# Mutating a minibinder against N-(5'-phosphoribosyl)anthranilate isomerase

The target, N-(5'-phosphoribosyl)anthranilate isomerase: MPHPTLRIKVCGLTSVAQALASATAGADWVGLNFHPGSPRRVDPALAAEIVAALPRTTEAVGLFVDRPPDEVAALADRIGLGIVQLHGQEPPEDLGRLGHLRLVRAFRIGSADAVAAMVAYLRRAEDLGRGPDEVLVDAYVPGCDGGTGQAIADHLFPLLPPLPRLILAGGLTPENVAERVARVRPWMVDVASGVESAPGQKDPDRVVAFIQAARSAVSTAP

The starting binder, 66 residues long: QNDEDRFLNRSRLKQFADNYVKRKFEVKRAEGTTLTPEELQKLKDRLLSVGVSEEKFDEAVKKHGQ

Predicted complex (target, then binder):
Amino acid sequence: MPHPTLRIKVCGLTSVAQALASATAGADWVGLNFHPGSPRRVDPALAAEIVAALPRTTEAVGLFVDRPPDEVAALADRIGLGIVQLHGQEPPEDLGRLGHLRLVRAFRIGSADAVAAMVAYLRRAEDLGRGPDEVLVDAYVPGCDGGTGQAIADHLFPLLPPLPRLILAGGLTPENVAERVARVRPWMVDVASGVESAPGQKDPDRVVAFIQAARSAVSTAP
Amino acid sequence: QNDEDRFLNRSRLKQFADNYVKRKFEVKRAEGTTLTPEELQKLKDRLLSVGVSEEKFDEAVKKHGQ
Repeated sequence: MPHPTLRIKVCGLTSVAQALASATAGADWVGLNFHPGSPRRVDPALAAEIVAALPRTTEAVGLFVDRPPDEVAALADRIGLGIVQLHGQEPPEDLGRLGHLRLVRAFRIGSADAVAAMVAYLRRAEDLGRGPDEVLVDAYVPGCDGGTGQAIADHLFPLLPPLPRLILAGGLTPENVAERVARVRPWMVDVASGVESAPGQKDPDRVVAFIQAARSAVSTAP
Repeated sequence: QNDEDRFLNRSRLKQFADNYVKRKFEVKRAEGTTLTPEELQKLKDRLLSVGVSEEKFDEAVKKHGQ
């Protein structure tokens, strides 16, 4: 059996053309942001167009922040989304209300205490009858790029439990993703701004470079 | 629900607990100090609340608190 191919998510798509270009470049998932406060926000009509246009090799993920779970499910069903991502402060009780959907639960991890809080959340959710299908960890801390962001991410990675379907996010770029993949060995990597020319505007050449760099890091592993 | 199928089963929690305790002591050593009894009790309470046994917590402290 050859080594498994690393899965790639390109998040924050704002047009059909960007989504198709990302799929053609080899993205497994594309992210559509429904949060009203996001510069990458799409409306339901555009999201439905994107979902209908995607090839069978690429799935759309709807990103939601602090929306009632019944509303999330209803919108996902209307658009044809099979995967939703909860990226706010959604309590663990919400997860069971999304039972027919594949569920990504995202956590912003900026400290050891945040890792411990994530562990507590995941245990509580499973005790309530449903944990997520994937966990996304955003280990990027704004303001640390100027020389300290790398150090925070480096010390936090060993604290993560061995999550079976970890999606690694946070400040990934074509230039750094290979090293991050080698260190963390995630199930999937997620990129948004690192492949953009401006917020919500993907640079197709950077999307291709990101996917190639990420997958090269896995294909040479022993 | 089968523990082996859980996203954070007991084996994964044990690994988390060991690494988390290790990190707490490493931070203190870098500061030239150690965990106070109050900090240690808070750490214990937190780990027990997520399903780490007292035995595994004690093992981690013995291993990393040197």

The target site spans helical residues from Ala112 to Asp127, a loop and strand from Pro132 to Val135, and a proline-rich stretch from His155 to Arg165. All structures and binding outcomes here are computer predictions rather than measurements. The starting binder, our first lead, has no reliable modelled position on the target.

## Asn9Arg

Binder Asn9 sits in a loop, with no dependable contacts. Is arginine a favourable change?

Prediction: No, it is unfavourable. The variant also lacks a reliable pose, so contacts cannot explain the result.

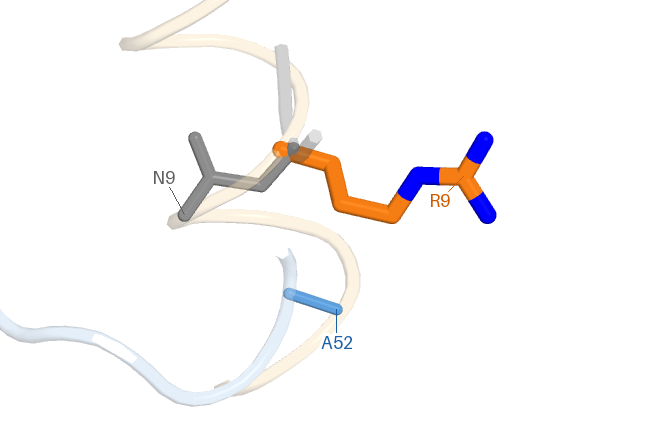
Asn9Arg near target Ala52, with the old binder overlaid on the new pose, the old side chain grey, the new one orange and the target blue. Here and below, any dashes link polar atoms that lie close in one sampled model; the discussion ignores those that don't recur across predictions.

## Asp3Asn

This mutation removes a negative charge from binder loop residue Asp3, which has no assignable partner. Does the variant gain or lose affinity?

Prediction: It loses affinity. Its placement remains uncertain, and so does the cause.

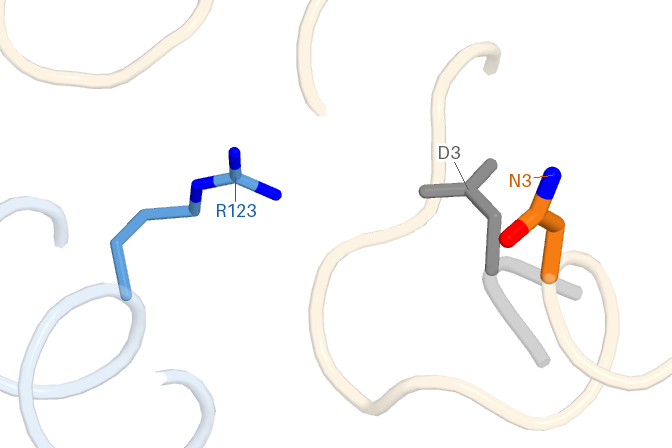
Asp3Asn with target Arg123.

## Arg23Gly

Arg23 lies in the binder's first helix, also without trustworthy contacts. Does binding go down with glycine?

Prediction: Yes, it goes down. There is still no pose to interpret, though glycine may destabilise the helix.

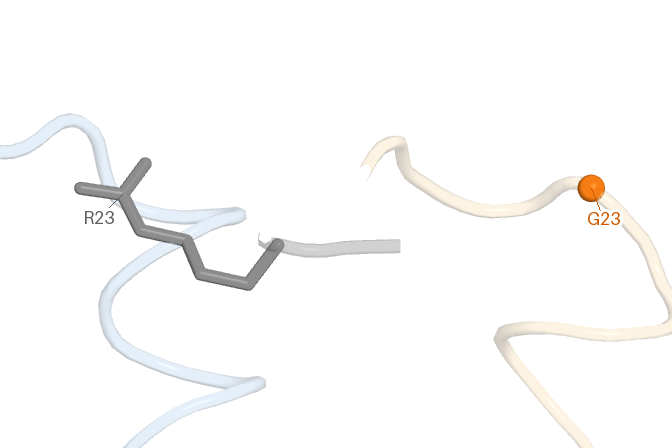
Arg23Gly, with the old binder overlaid on the new pose and no target residue near enough to draw.

## Arg23Tyr

The same unplaced arginine now becomes an aromatic residue. Is tyrosine favourable for binding?

Prediction: Yes, strongly, and this variant becomes the current lead. The binder takes a defined position, with Tyr23 against target Ala112, His155 and Leu159. A broad ring probably suits this largely nonpolar patch better than a flexible, charged chain.

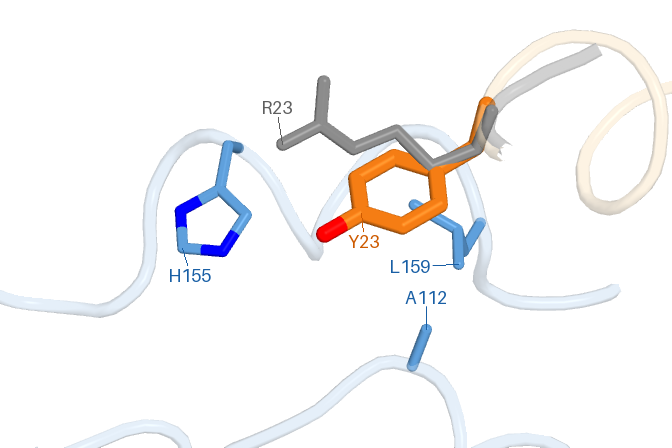
Arg23Tyr with target Ala112, His155 and Leu159.

## Phe7His

Binder loop residue Phe7 touches target Leu122, Glu126, Val135, Leu163 and Pro164, and its backbone hydrogen-bonds to Glu126. Is affinity gained or lost with histidine?

Prediction: It is lost. His7 hydrogen-bonds to the target backbone at Pro132 and Asp133 and touches Glu134, Val135, Leu163, Pro164 and Arg165. Binder Arg6 loses its salt bridge to target Asp127, and binder Tyr20 leaves target Leu159. The new polar contacts seem a poor trade for phenylalanine's hydrophobic fit.

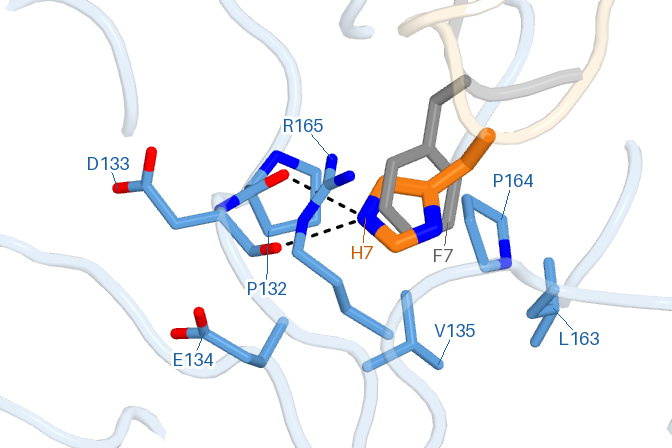
Phe7His with target Pro132 to Val135 and Leu163 to Arg165.

## Leu13Tyr

Leu13, in the binder's first helix, rests against target Arg123. Does binding fall with tyrosine?

Prediction: Yes, sharply. The binder can no longer be placed reliably, perhaps because the larger ring does not fit in leucine's space.

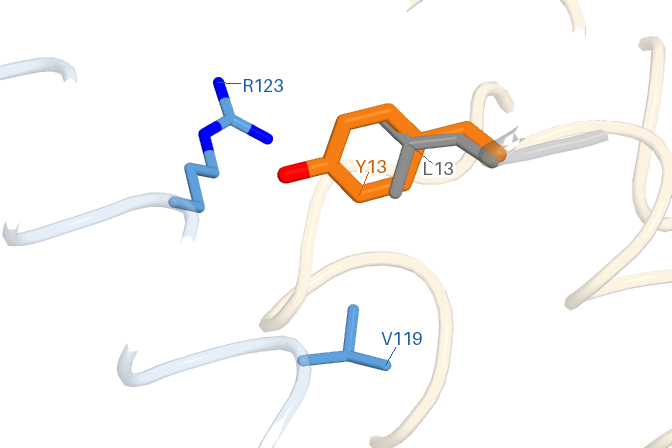
Leu13Tyr with target Val119 and Arg123.

## Tyr23Ile

Binder Tyr23 spans target Ala112, His155 and Leu159. Is isoleucine a favourable replacement?

Prediction: No, it is unfavourable. Ile23 reaches only Leu159, which binder Phe16 now touches too. Hydrophobicity alone appears insufficient without the ring's reach.

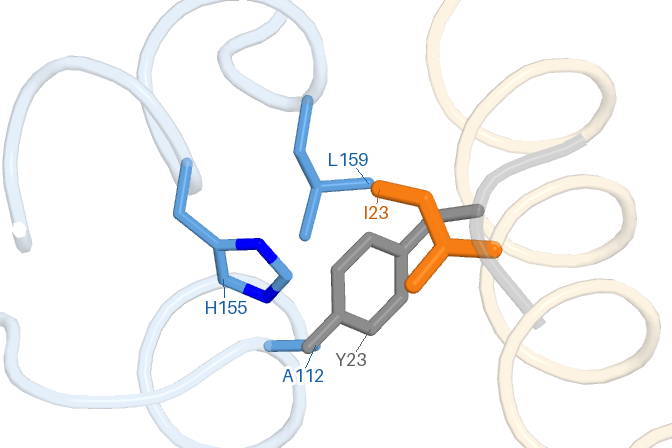
Tyr23Ile with target Ala112, His155 and Leu159.

## Arg6Ala

Binder loop residue Arg6 forms salt bridges with target Glu126 and Asp127, while lying near the like-charged Arg123. Does alanine raise or lower affinity?

Prediction: It lowers it. Ala6 makes no stable contact, binder Phe7 stops packing against target Glu126, and binder Leu8 loses its backbone hydrogen bond to target Arg123. Position 6 may help hold the neighbouring loop in place.

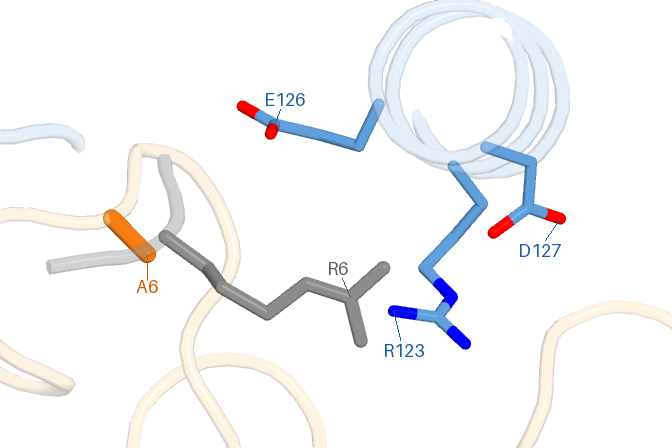
Arg6Ala with target Arg123, Glu126 and Asp127.

## Arg12Ser

Arg12, in the binder's first helix, lies against target Pro162 and Pro164 and hydrogen-bonds to the Pro162 backbone. Does binding drop with serine?

Prediction: No, it stays about level, and the current lead is kept. Ser12 only grazes target Pro161 and Pro162, and binder Tyr20 loses contact with target Leu159. Arginine's contacts apparently bring little net benefit.

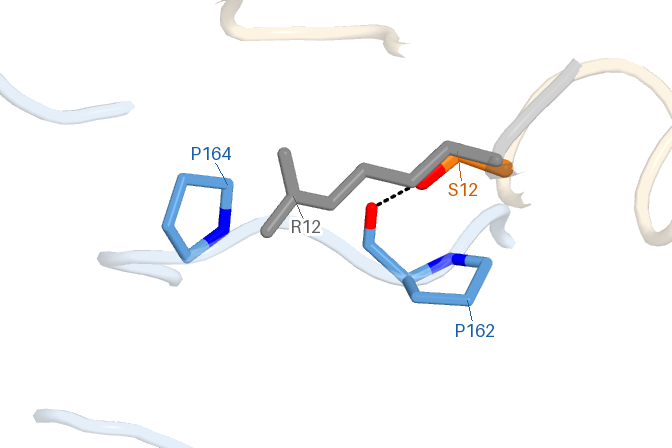
Arg12Ser with target Pro162 and Pro164.

## Arg12Ala

This mutation trims the same arginine, beside target Pro162 and Pro164, to a methyl group. Is that favourable?

Prediction: Yes, and Ala12 joins Tyr23 in the current lead. Alanine sits against target Pro162, although binder Tyr20 again leaves target Leu159. Being less polar and more helix-friendly than serine, it plausibly makes a better neighbour for the proline ring.

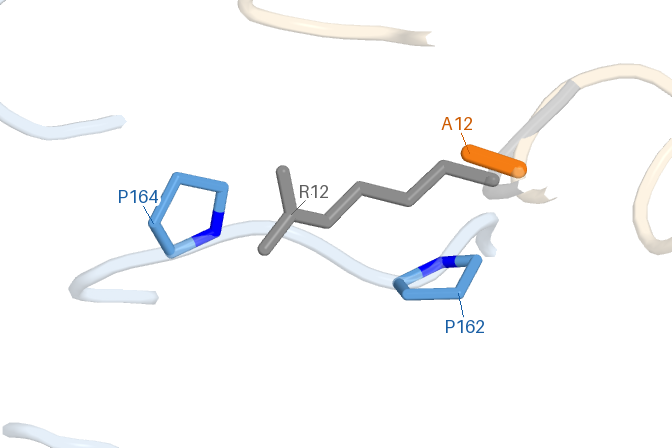
Arg12Ala with target Pro162 and Pro164.

## Leu8Phe

Binder loop residue Leu8 nestles among target Val119, Leu122, Arg123 and Pro161, its backbone hydrogen-bonded to Arg123. Does the phenylalanine variant gain or lose affinity?

Prediction: It loses affinity. Phe8 keeps the hydrogen bond and most partners, but trades target Leu122 for Leu163. A flat ring probably fits here less well than branched leucine.

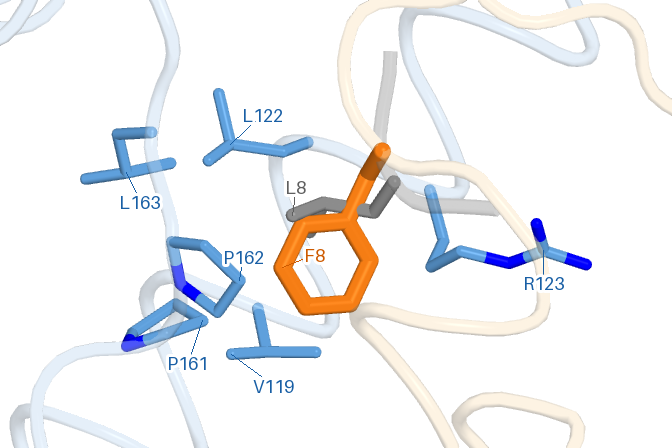
Leu8Phe with target Val119, Leu122, Arg123 and Pro161 to Leu163.

## Arg6Lys

Lysine keeps the charge of binder Arg6, which pairs with target Glu126 and Asp127. Does binding go down?

Prediction: No, it holds roughly steady, and Arg6 stays. Lys6 has no lasting target contact, so the salt bridges look dispensable. Since alanine fares worse, length or positive charge may matter, but the contacts do not settle this.

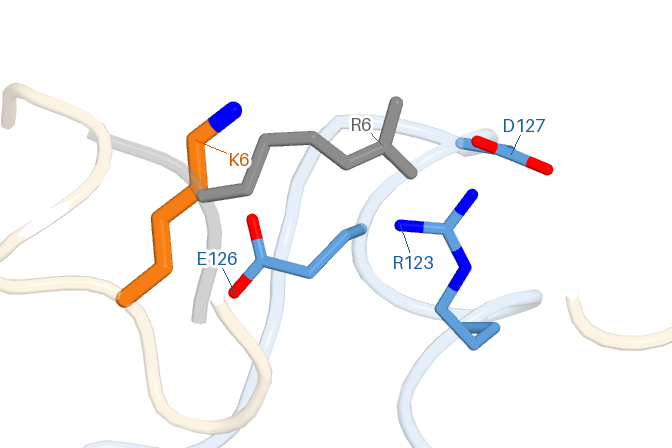
Arg6Lys with target Arg123, Glu126 and Asp127.

## Tyr20Phe

Tyr20, in the binder's first helix, covers target Ala112 and Ala116 and hydrogen-bonds to Asp113. Is removing its hydroxyl favourable?

Prediction: It is about neutral, so Tyr20 stays. Phe20 still covers both alanines but lacks the hydrogen bond, and binder Arg6 stops packing against target Glu126. The ring seems to matter more than the hydroxyl.

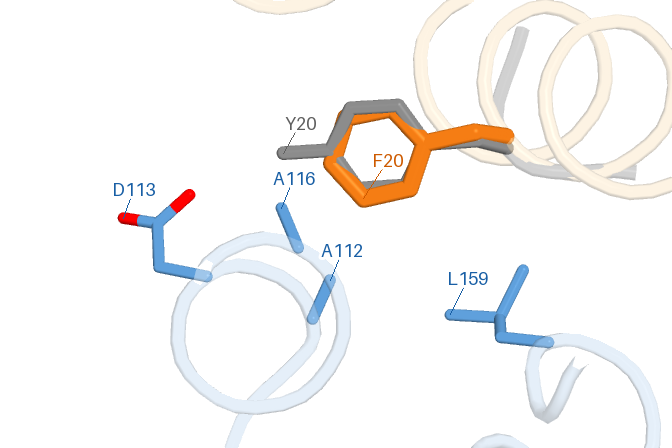
Tyr20Phe with target Ala112, Asp113, Ala116 and Leu159.

## Leu8Gly

Glycine removes the side chain that binder Leu8 places among target Val119, Leu122, Arg123 and Pro161. Is affinity gained or lost?

Prediction: It is lost, by a wide margin. No dependable pose remains, likely because the loop sheds a hydrophobic anchor and becomes more flexible.

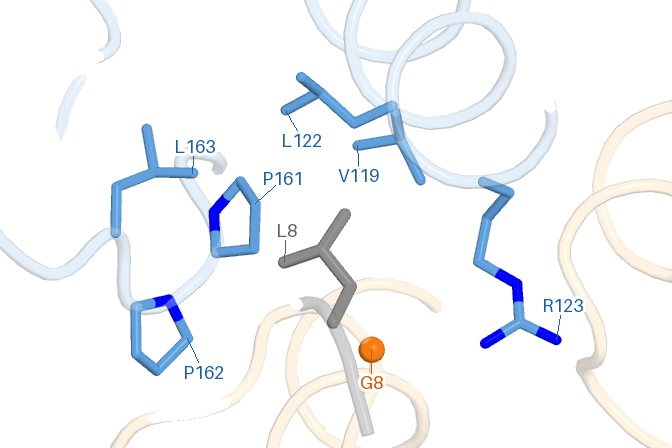
Leu8Gly with target Val119, Leu122, Arg123 and Pro161 to Leu163.

## Arg46Phe

Arg46, in the binder's second helix, leans on target Ala116. Does binding fall with phenylalanine?

Prediction: No, it rises greatly, and Phe46 enters the current lead. Its partner is still Ala116, so the contacts alone do not explain the gain. A ring may cover this nonpolar spot without the cost of partly burying a charge.

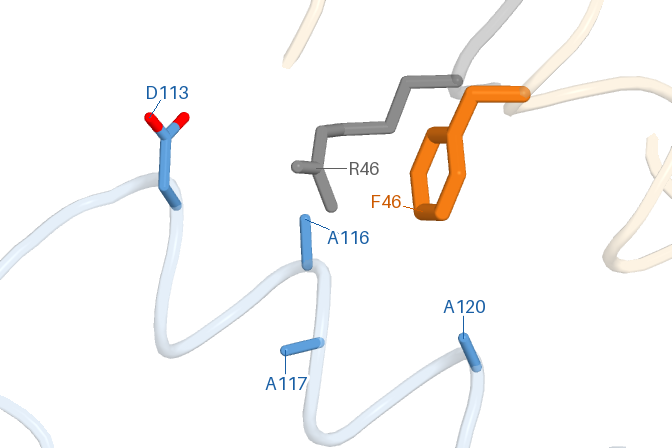
Arg46Phe with target Asp113, Ala116, Ala117 and Ala120.

## Phe46Val

Binder Phe46 lies against target Ala116. Is the smaller valine a favourable change?

Prediction: No, it is unfavourable. Val46 only brushes Ala116, suggesting that it is too short. A salt bridge gained between binder Arg6 and target Glu126 does not make up the difference.

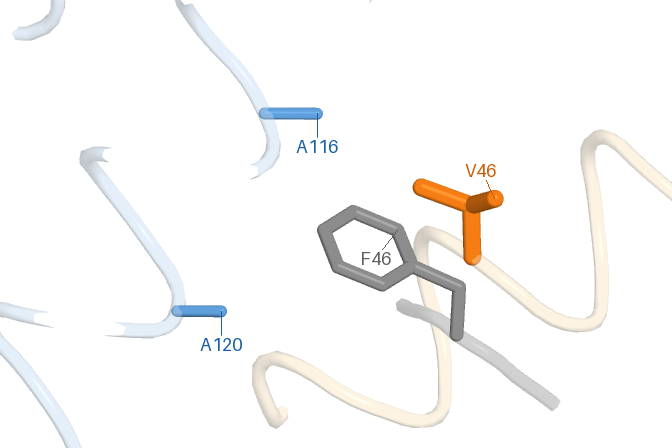
Phe46Val with target Ala116 and Ala120.

## What this target wants from a binder

The best design carries Arg12Ala, Arg23Tyr and Arg46Phe. It has a confidently modelled interface and is predicted to bind far better than the start.

Its sequence: QNDEDRFLNRSALKQFADNYVKYKFEVKRAEGTTLTPEELQKLKDFLLSVGVSEEKFDEAVKKHGQ

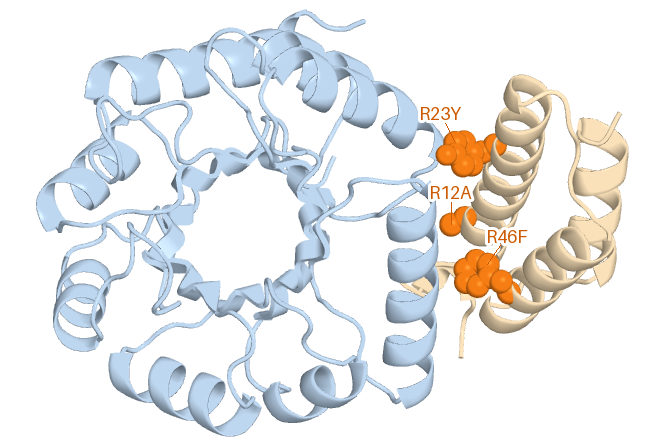
The final complex, with the target pale blue, the binder pale orange and the side chains that differ from the start as orange spheres.

The predictions favour a well-fitted, mostly nonpolar binder face. It needs an aromatic ring at position 23 for target Ala112 and Leu159, another at 46 for target Ala116, and a small alanine at 12 against target Pro162. In the binder's loop, they favour Phe7 by target Val135, Leu163 and Pro164, and Leu8 by target Val119 and Leu122. Binder Leu13 suits target Arg123. Position 20 accepts tyrosine or phenylalanine, and position 6 arginine or lysine.

Untested binder residues complete the modelled interface. Phe16 and Val50 both touch target Val119, Gln15 meets target Pro162, Asn19 hydrogen-bonds to the backbone of target Pro158, and Lys24 pairs with target Asp113.

The predictions argue against glycine at binder positions 8 and 23, aromatic bulk at 8 and 13, histidine at 7, alanine at 6, and short branched replacements for the rings at 23 and 46.